# Fitting a minibinder to a helical site on the ATP synthase delta subunit

The site poses a mixed chemical problem: leucine, valine, isoleucine and tyrosine side chains lie among lysines, glutamates and an arginine, so a binder must cover nonpolar surface while accommodating charges of both signs. The target is the delta subunit of F0F1 ATP synthase from Helicobacter pylori. All structures and outcomes here come from computation and interface scoring, not from experiment.

Target sequence: MQDLKVIANHYTKALKNHTKGDLALLEEIIMGLKNVAEAIKLHKLNRVLAYVSLKVKKEIVFEILEKITSTKACSVLKPVMEVVLKNNRLEMLELIIQDLSFDSKKTLEAT

Starting binder, 70 residues: SEEEEEEEEEEIEIIEELEKLFLKGNISISEFIDIVGELGSGSRRVRRRLRKMFEKKGVLEKFIELILEN

Predicted structure:
Amino acid sequence: MQDLKVIANHYTKALKNHTKGDLALLEEIIMGLKNVAEAIKLHKLNRVLAYVSLKVKKEIVFEILEKITSTKACSVLKPVMEVVLKNNRLEMLELIIQDLSFDSKKTLEAT
Amino acid sequence: SEEEEEEEEEEIEIIEELEKLFLKGNISISEFIDIVGELGSGSRRVRRRLRKMFEKKGVLEKFIELILEN
């Protein structure tokens, strides 16, 4: 069994690797994650997502992602979101956001 | 027990009415989600009926539409 923080760190590294050093894309991904997490909280979507199939979870969440992020950022985020939804680990979003935001702040301070 | 079964039947009737109100646009998305959340604390039978409601294409499409509008 792996700690949820370790799993979130793996996804953070995967997301960063897909940006290939494109800091603007990384910023879009961080904001996309924050906006999705906020939409879930605003509408209390966890109360619905608990009862629906993975197919329905994806339809709800991916439609939100497509509206709030660019096509490029959305394509990077969808695979991670699918794993989060499949495992019912929405709390992992907060951990990924924390990891990405800390690393972004750390990079700015170093330059 | 007979009390639990009566409560389940009442909750299922509420889900049926909730579905109608939602499709007619007579309930806000916030109220809909609040009621779904309360019903989701119920029995497996009630939760299964909720899941079936969301599997209906008309319900799901309207749900997504309203989330994106708000």
């Amino acid at each position: 069994m792996q700690d949820l923080k370790v799993i979130a760190n793996h996804y953070t590294k995967a997301l960063k690797n897909h940006t290939k050093g494109d800091l603007a894309l990384l910023e879009e991904i961080i904001m996309g994650l924050k906006n999705v997490a906020e939409a879930i909280k605003l509408h209390k979507l966890n109360r619905v997502l608990a009862y629906v199939s993975l197919k329905v979870k994806k339809e709800i969440v991916f439609e939100i992602l497509e509206k709030i992020t660019s096509t490029k950022a959305c394509s990077v985020l969808k695979p991670v979101m699918e794993v989060v939804l499949k495992n019912n680990r929405l709390e992992m979003l907060e951990l990924i956001i924390q990891d990405l935001s800390f690393d972004s702040k750390k990079t700015l301070e170093a330059t | 027990s007979e009390e639990e079964e009566e409560e389940e039947e009442e909750e299922i009737e509420i889900i049926e009415e909730l579905e109608k109100l939602f499709l007619k646009g007579n309930i806000s998305i916030s109220e809909f989600i609040d009621i779904v959340g309360e019903l989701g604390s119920g029995s497996r039978r009630v939760r299964r009926r909720l899941r079936k409601m969301f599997e209906k294409k008309g319900v799901l499409e309207k749900f997504i539409e309203l989330i994106l509008e708000n």

In the starting model, binder helix 2 places I33 against target H43, K44 and V48. Binder D34 forms salt bridges with target K44 and R47, and binder E38 pairs with the same arginine. Helix 3 contributes F54, among others, and helix 4 presents L60, F63, I64, I67 and L68. Substitutions always refer to the binder, and each variant is built on and compared with the baseline, the best design so far.

## 1. I64T + I67V

I64T + I67V ranks far worse than the starting design. In the baseline, binder I64 rests against target E59, I60 and E63, while binder I67 meets target H43, L45 and I64. The variant has no reliable placement. Both substitutions shorten a side chain and threonine adds polarity, so thinner nonpolar packing is a plausible cause.

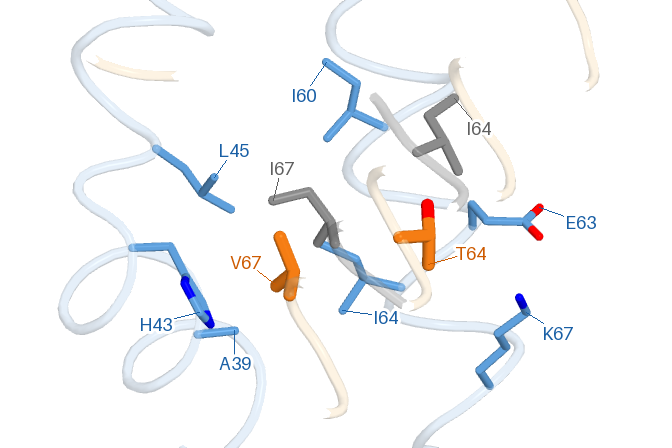
I64T + I67V with target residues including H43, L45, I60 and E63, with old side chains in gray, new ones in orange and the target's residues in blue. Only one of the repeated predictions is pictured each time, with dashes for its possible hydrogen bonds; a bond that most other predictions lack is treated as absent in the text.

## 2. D34E + L60Q

Predicted binding is much weaker with D34E + L60Q. Binder D34 normally pairs with target K44 and R47, and binder L60 covers target V56, E59 and I60. Glutamate keeps the charge but moves it outward, while glutamine brings an amide to a largely nonpolar contact. Either could be costly, and the modelled complex is too uncertain to show new contacts.

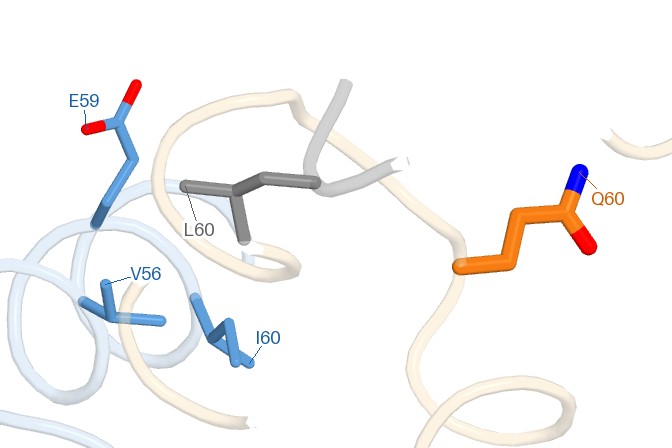
L60Q, with the variant laid onto the baseline pose, beside target V56, E59 and I60.

## 3. L50I + E55D

L50I + E55D is predicted to bind better and becomes the baseline. Neither original helix 3 residue has a persistent target contact. Afterwards, binder I50 grazes target Y51, and binder D55 just reaches target S53 and V56. Such light contacts hardly explain the gain. Both substitutions preserve chemical character while altering shape, which may help the helix settle against the target.

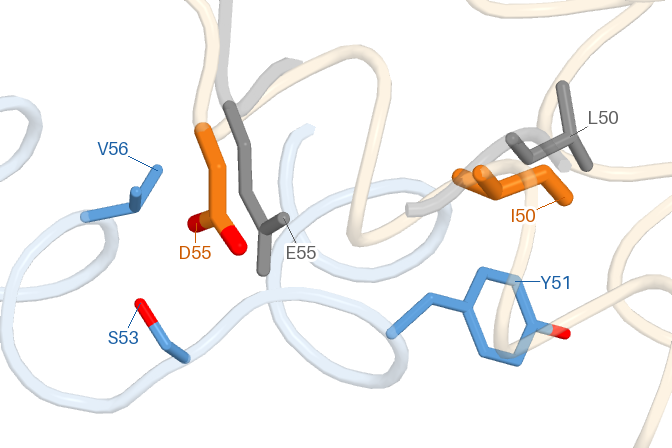
L50I + E55D with target Y51, S53 and V56.

## 4. G37E + F54W

With G37E + F54W, predicted affinity is far lower than for the new baseline. Binder G37 lies at the fringe of target R47 and Y51, and binder F54 sits on target V48 and V52. No dependable pose emerges for the variant. Glutamate could in principle attract the arginine, but both substitutions add volume where there may be little room.

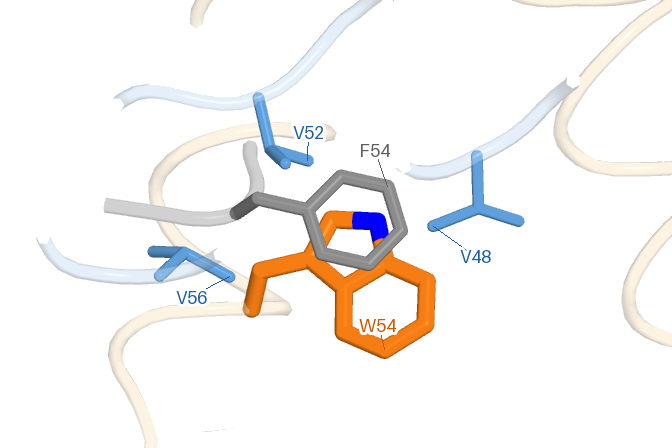
F54W with target V48, V52 and V56.

## 5. D34N + F63Y

D34N + F63Y is markedly inferior by the score. Asparagine removes the charge that binder D34 offers to target K44 and R47. Tyrosine adds a hydroxyl to a ring that lies against target L45, V48 and I60, whose side chains cannot hydrogen-bond. Lost salt bridges or a buried polar group could each be responsible, though the variant's contacts remain unresolved.

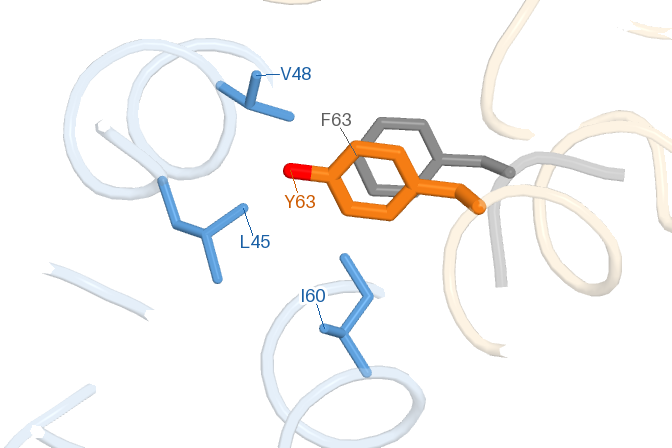
F63Y with target L45, V48 and I60.

## 6. D55Y + L68E

The D55Y + L68E variant is predicted to bind much worse, and its position on the target is uncertain. Binder D55 only brushes target S53 and V56, whereas binder L68 leans on target I64 and K67. Glutamate might pair with that lysine, but it probably replaces leucine's nonpolar surface poorly. The bulky tyrosine may also contribute.

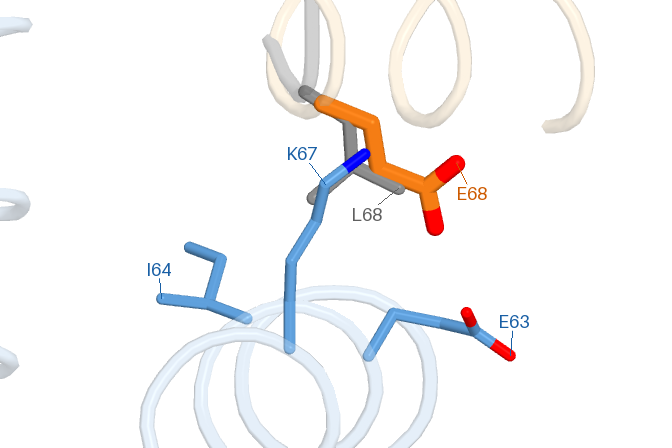
L68E with target E63, I64 and K67.

## 7. G40I + D55V

G40I + D55V ranks far below the baseline. The backbone of binder G40 hydrogen-bonds to target Y51, and a branched side chain could obstruct so close an approach. Valine meanwhile removes a charge near target S53 and V56. Without a trustworthy pose or either substitution alone, the two effects cannot be separated.

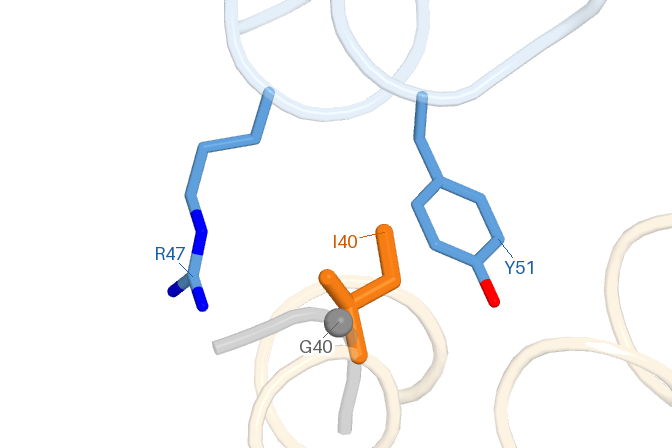
G40I with target R47 and Y51.

## 8. I33W + N70L

Predicted affinity falls sharply with I33W + N70L. Binder I33 fits against target H43, K44 and V48, while the binder's terminal N70 makes only glancing contact with target L42 and H43. The variant cannot be placed with confidence. An indole too large for the isoleucine's space is a reasonable guess, although the new leucine is not cleared.

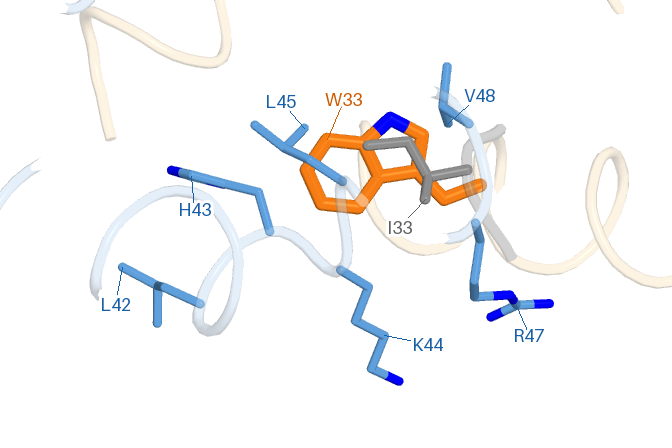
I33W with target residues including H43, K44 and V48.

## 9. D55H + I64V

For D55H + I64V, predicted binding is far weaker, and no clear binding mode appears. Histidine replaces the small acid near target S53 and V56, and valine trims a carbon from the contact with target E59, I60 and E63. As with threonine in variant 1, binder position 64 may need isoleucine's reach, but both observations involve a second substitution.

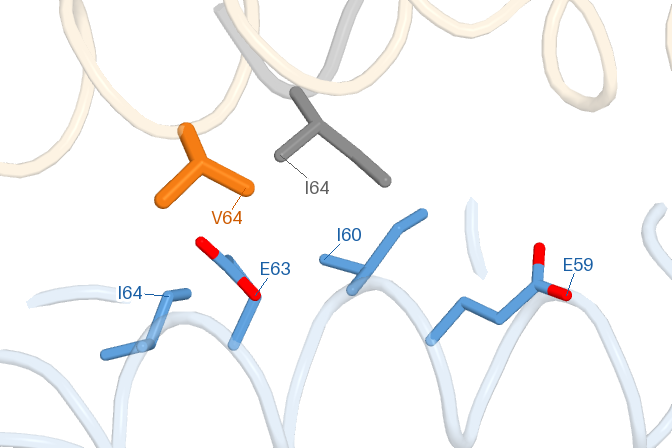
I64V in the binder, with target E59, I60, E63 and I64.

## 10. I67R + L68P

By the score, I67R + L68P is greatly inferior. The original pair covers target H43, L45, I64 and K67, and the replacements have no reliably modelled contacts. Arginine brings a charge to a mostly nonpolar patch, and proline lacks the backbone NH used in helical hydrogen bonding. Together they may disturb both the packing and the end of helix 4.

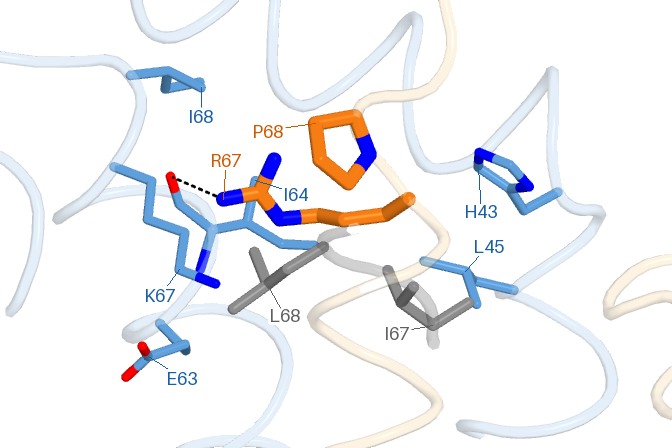
I67R + L68P with target residues including H43, L45, I64 and K67.

## 11. L60H + F63L

L60H + F63L ranks much worse, with no convincing pose. In the baseline, binder L60 and F63 share target I60, with the leucine also reaching target V56 and E59 and the ring reaching target L45 and V48. Histidine is more polar than leucine, and leucine is smaller than phenylalanine, so this continuous nonpolar contact probably suffers.

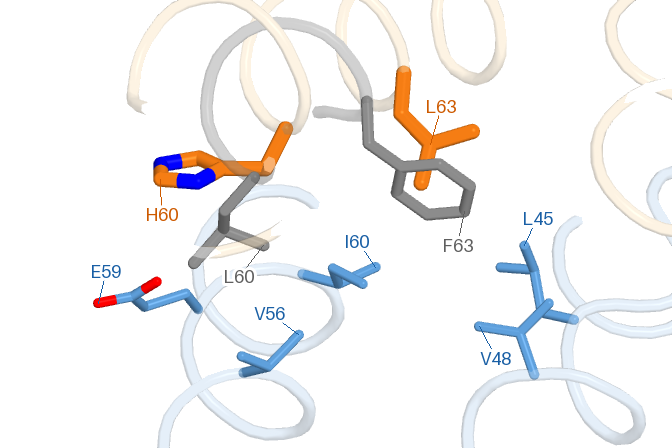
L60H + F63L with target L45, V48, V56, E59 and I60.

## 12. R51I + I67L

R51I + I67L has far lower predicted affinity. Binder R51 donates a hydrogen bond to the backbone of target Y51, which an isoleucine side chain cannot do. Leucine at binder position 67 keeps the size and nonpolar character facing target H43, L45 and I64, but branches differently. The resulting complex is too uncertain to show which change matters.

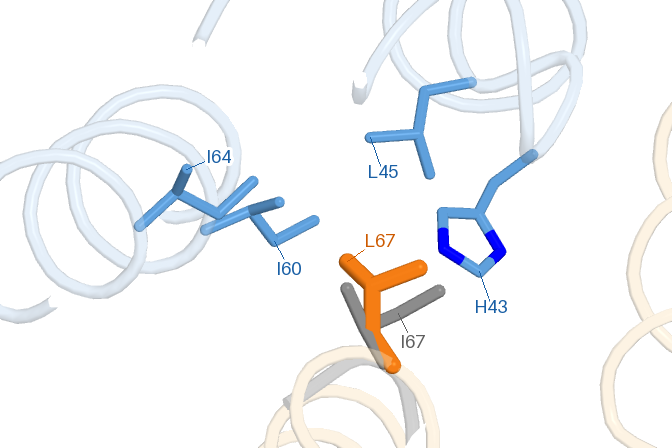
I67L with target H43, L45, I60 and I64.

## 13. D34E + G40Y

D34E + G40Y is predicted to bind far worse and finds no well-defined placement. It lengthens the acid that pairs with target K44 and R47, and adds a large ring where the binder backbone bonds to target Y51. Crowding at position 40 would fit variant 7, and a misplaced carboxylate would fit variant 2, so both explanations stay open.

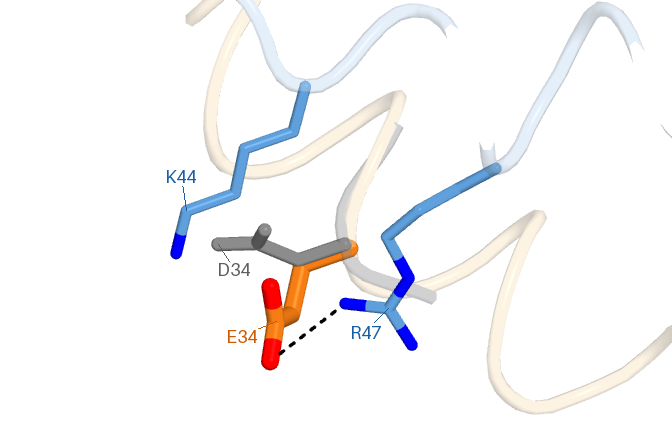
D34E with target K44 and R47.

## 14. F22L + S41K

Predicted binding is stronger with F22L + S41K, and both substitutions are carried forward. Binder position 22, in helix 1, has no lasting target contact before or after. Binder S41 makes a backbone hydrogen bond to target Y51, whereas K41 sits near the like charge of target R47. These contacts do not explain the improvement. An adjustment within the binder's own fold is possible.

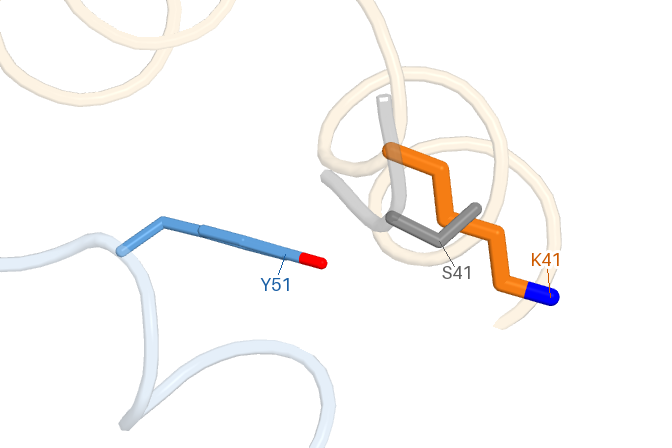
S41K with target Y51.

## 15. I29L + I67L

I29L + I67L ranks better and becomes the baseline. Binder I29 only skims target H43, but L29 packs against it. Binder L67 retains the contacts with target H43, L45 and I64, and neighbouring binder L68 gains a backbone hydrogen bond to target K67. Moving the branch point outward may improve the fit around the histidine, though neither leucine is tested alone. Since I67L is tolerated here, R51I becomes the likelier cause of the loss in variant 12, allowing for the different backgrounds.

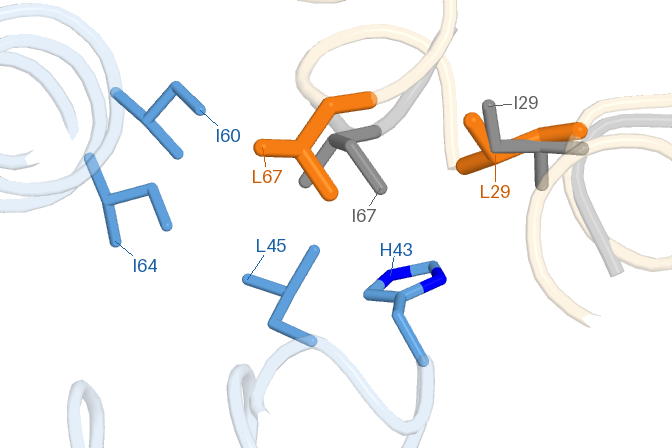
I29L + I67L with target H43, L45, I60 and I64.

## 16. V36W + I50W

V36W + I50W is far inferior by the score. Binder V36 lightly touches target R47, V48 and Y51, while W36 presses on target R47, V48 and V52 and hydrogen-bonds to that arginine's backbone. Binder W50 turns a marginal contact with target Y51 into firm packing. Elsewhere, however, binder I33 loses target K44 and V48, and binder D34 loses its salt bridge to target K44. The large rings appear to gain their contacts by displacing more valuable ones.

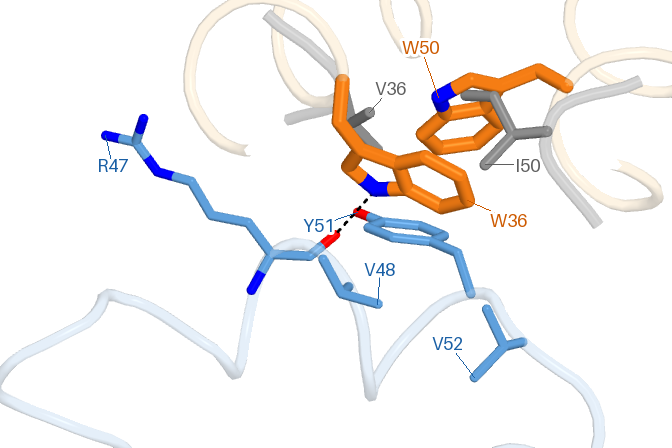
V36W + I50W with target R47, V48, Y51 and V52.

## The best design and what the target wants

Variant 15 is the best design and ranks far better than the start, with a confidently predicted interface. It carries F22L + I29L + S41K + L50I + E55D + I67L.

Final sequence: SEEEEEEEEEEIEIIEELEKLLLKGNISLSEFIDIVGELGKGSRRVRRRIRKMFDKKGVLEKFIELLLEN

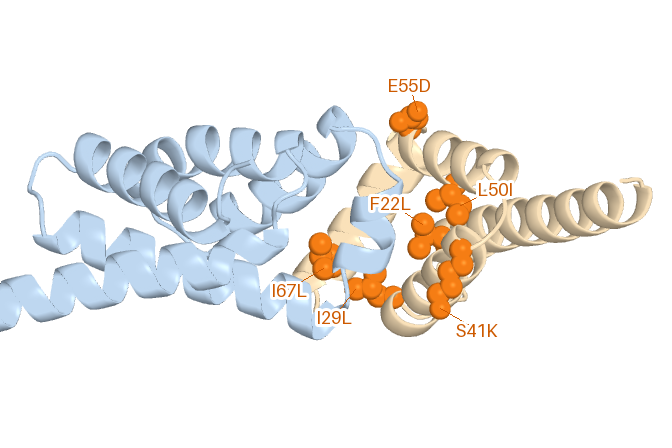
The whole final complex, with the target in pale blue, the binder in pale orange and the side chains that differ from the start as orange spheres.

The predictions favor a closely fitted nonpolar face. Binder F54 and F63 supply plain aromatic rings around target V48. Binder L60, I64 and L68 supply full-length aliphatic side chains along the target helix running from V56 to K67, and binder L29, I33 and L67 gather around target H43.

Beside that face, the favored design keeps acids at binder D34 and E38 for the basic patch of target K44 and R47. Target Y51 is held by a backbone hydrogen bond with binder G40 and by packing from the binder's own R47. Binder R51 also seems worth keeping, although its hydrogen bond is not among the final contacts.

The predictions disfavor variants that shorten the helix 4 contact residues or make them polar, alter D34, or add bulk at binder positions 33, 36, 37, 40, 50 and 54. Because the substitutions come in pairs, each preference for a single position is an inference. The gains in predicted binding come mostly from modest reshaping at the edges of the interface, with the central packing and salt bridges preserved.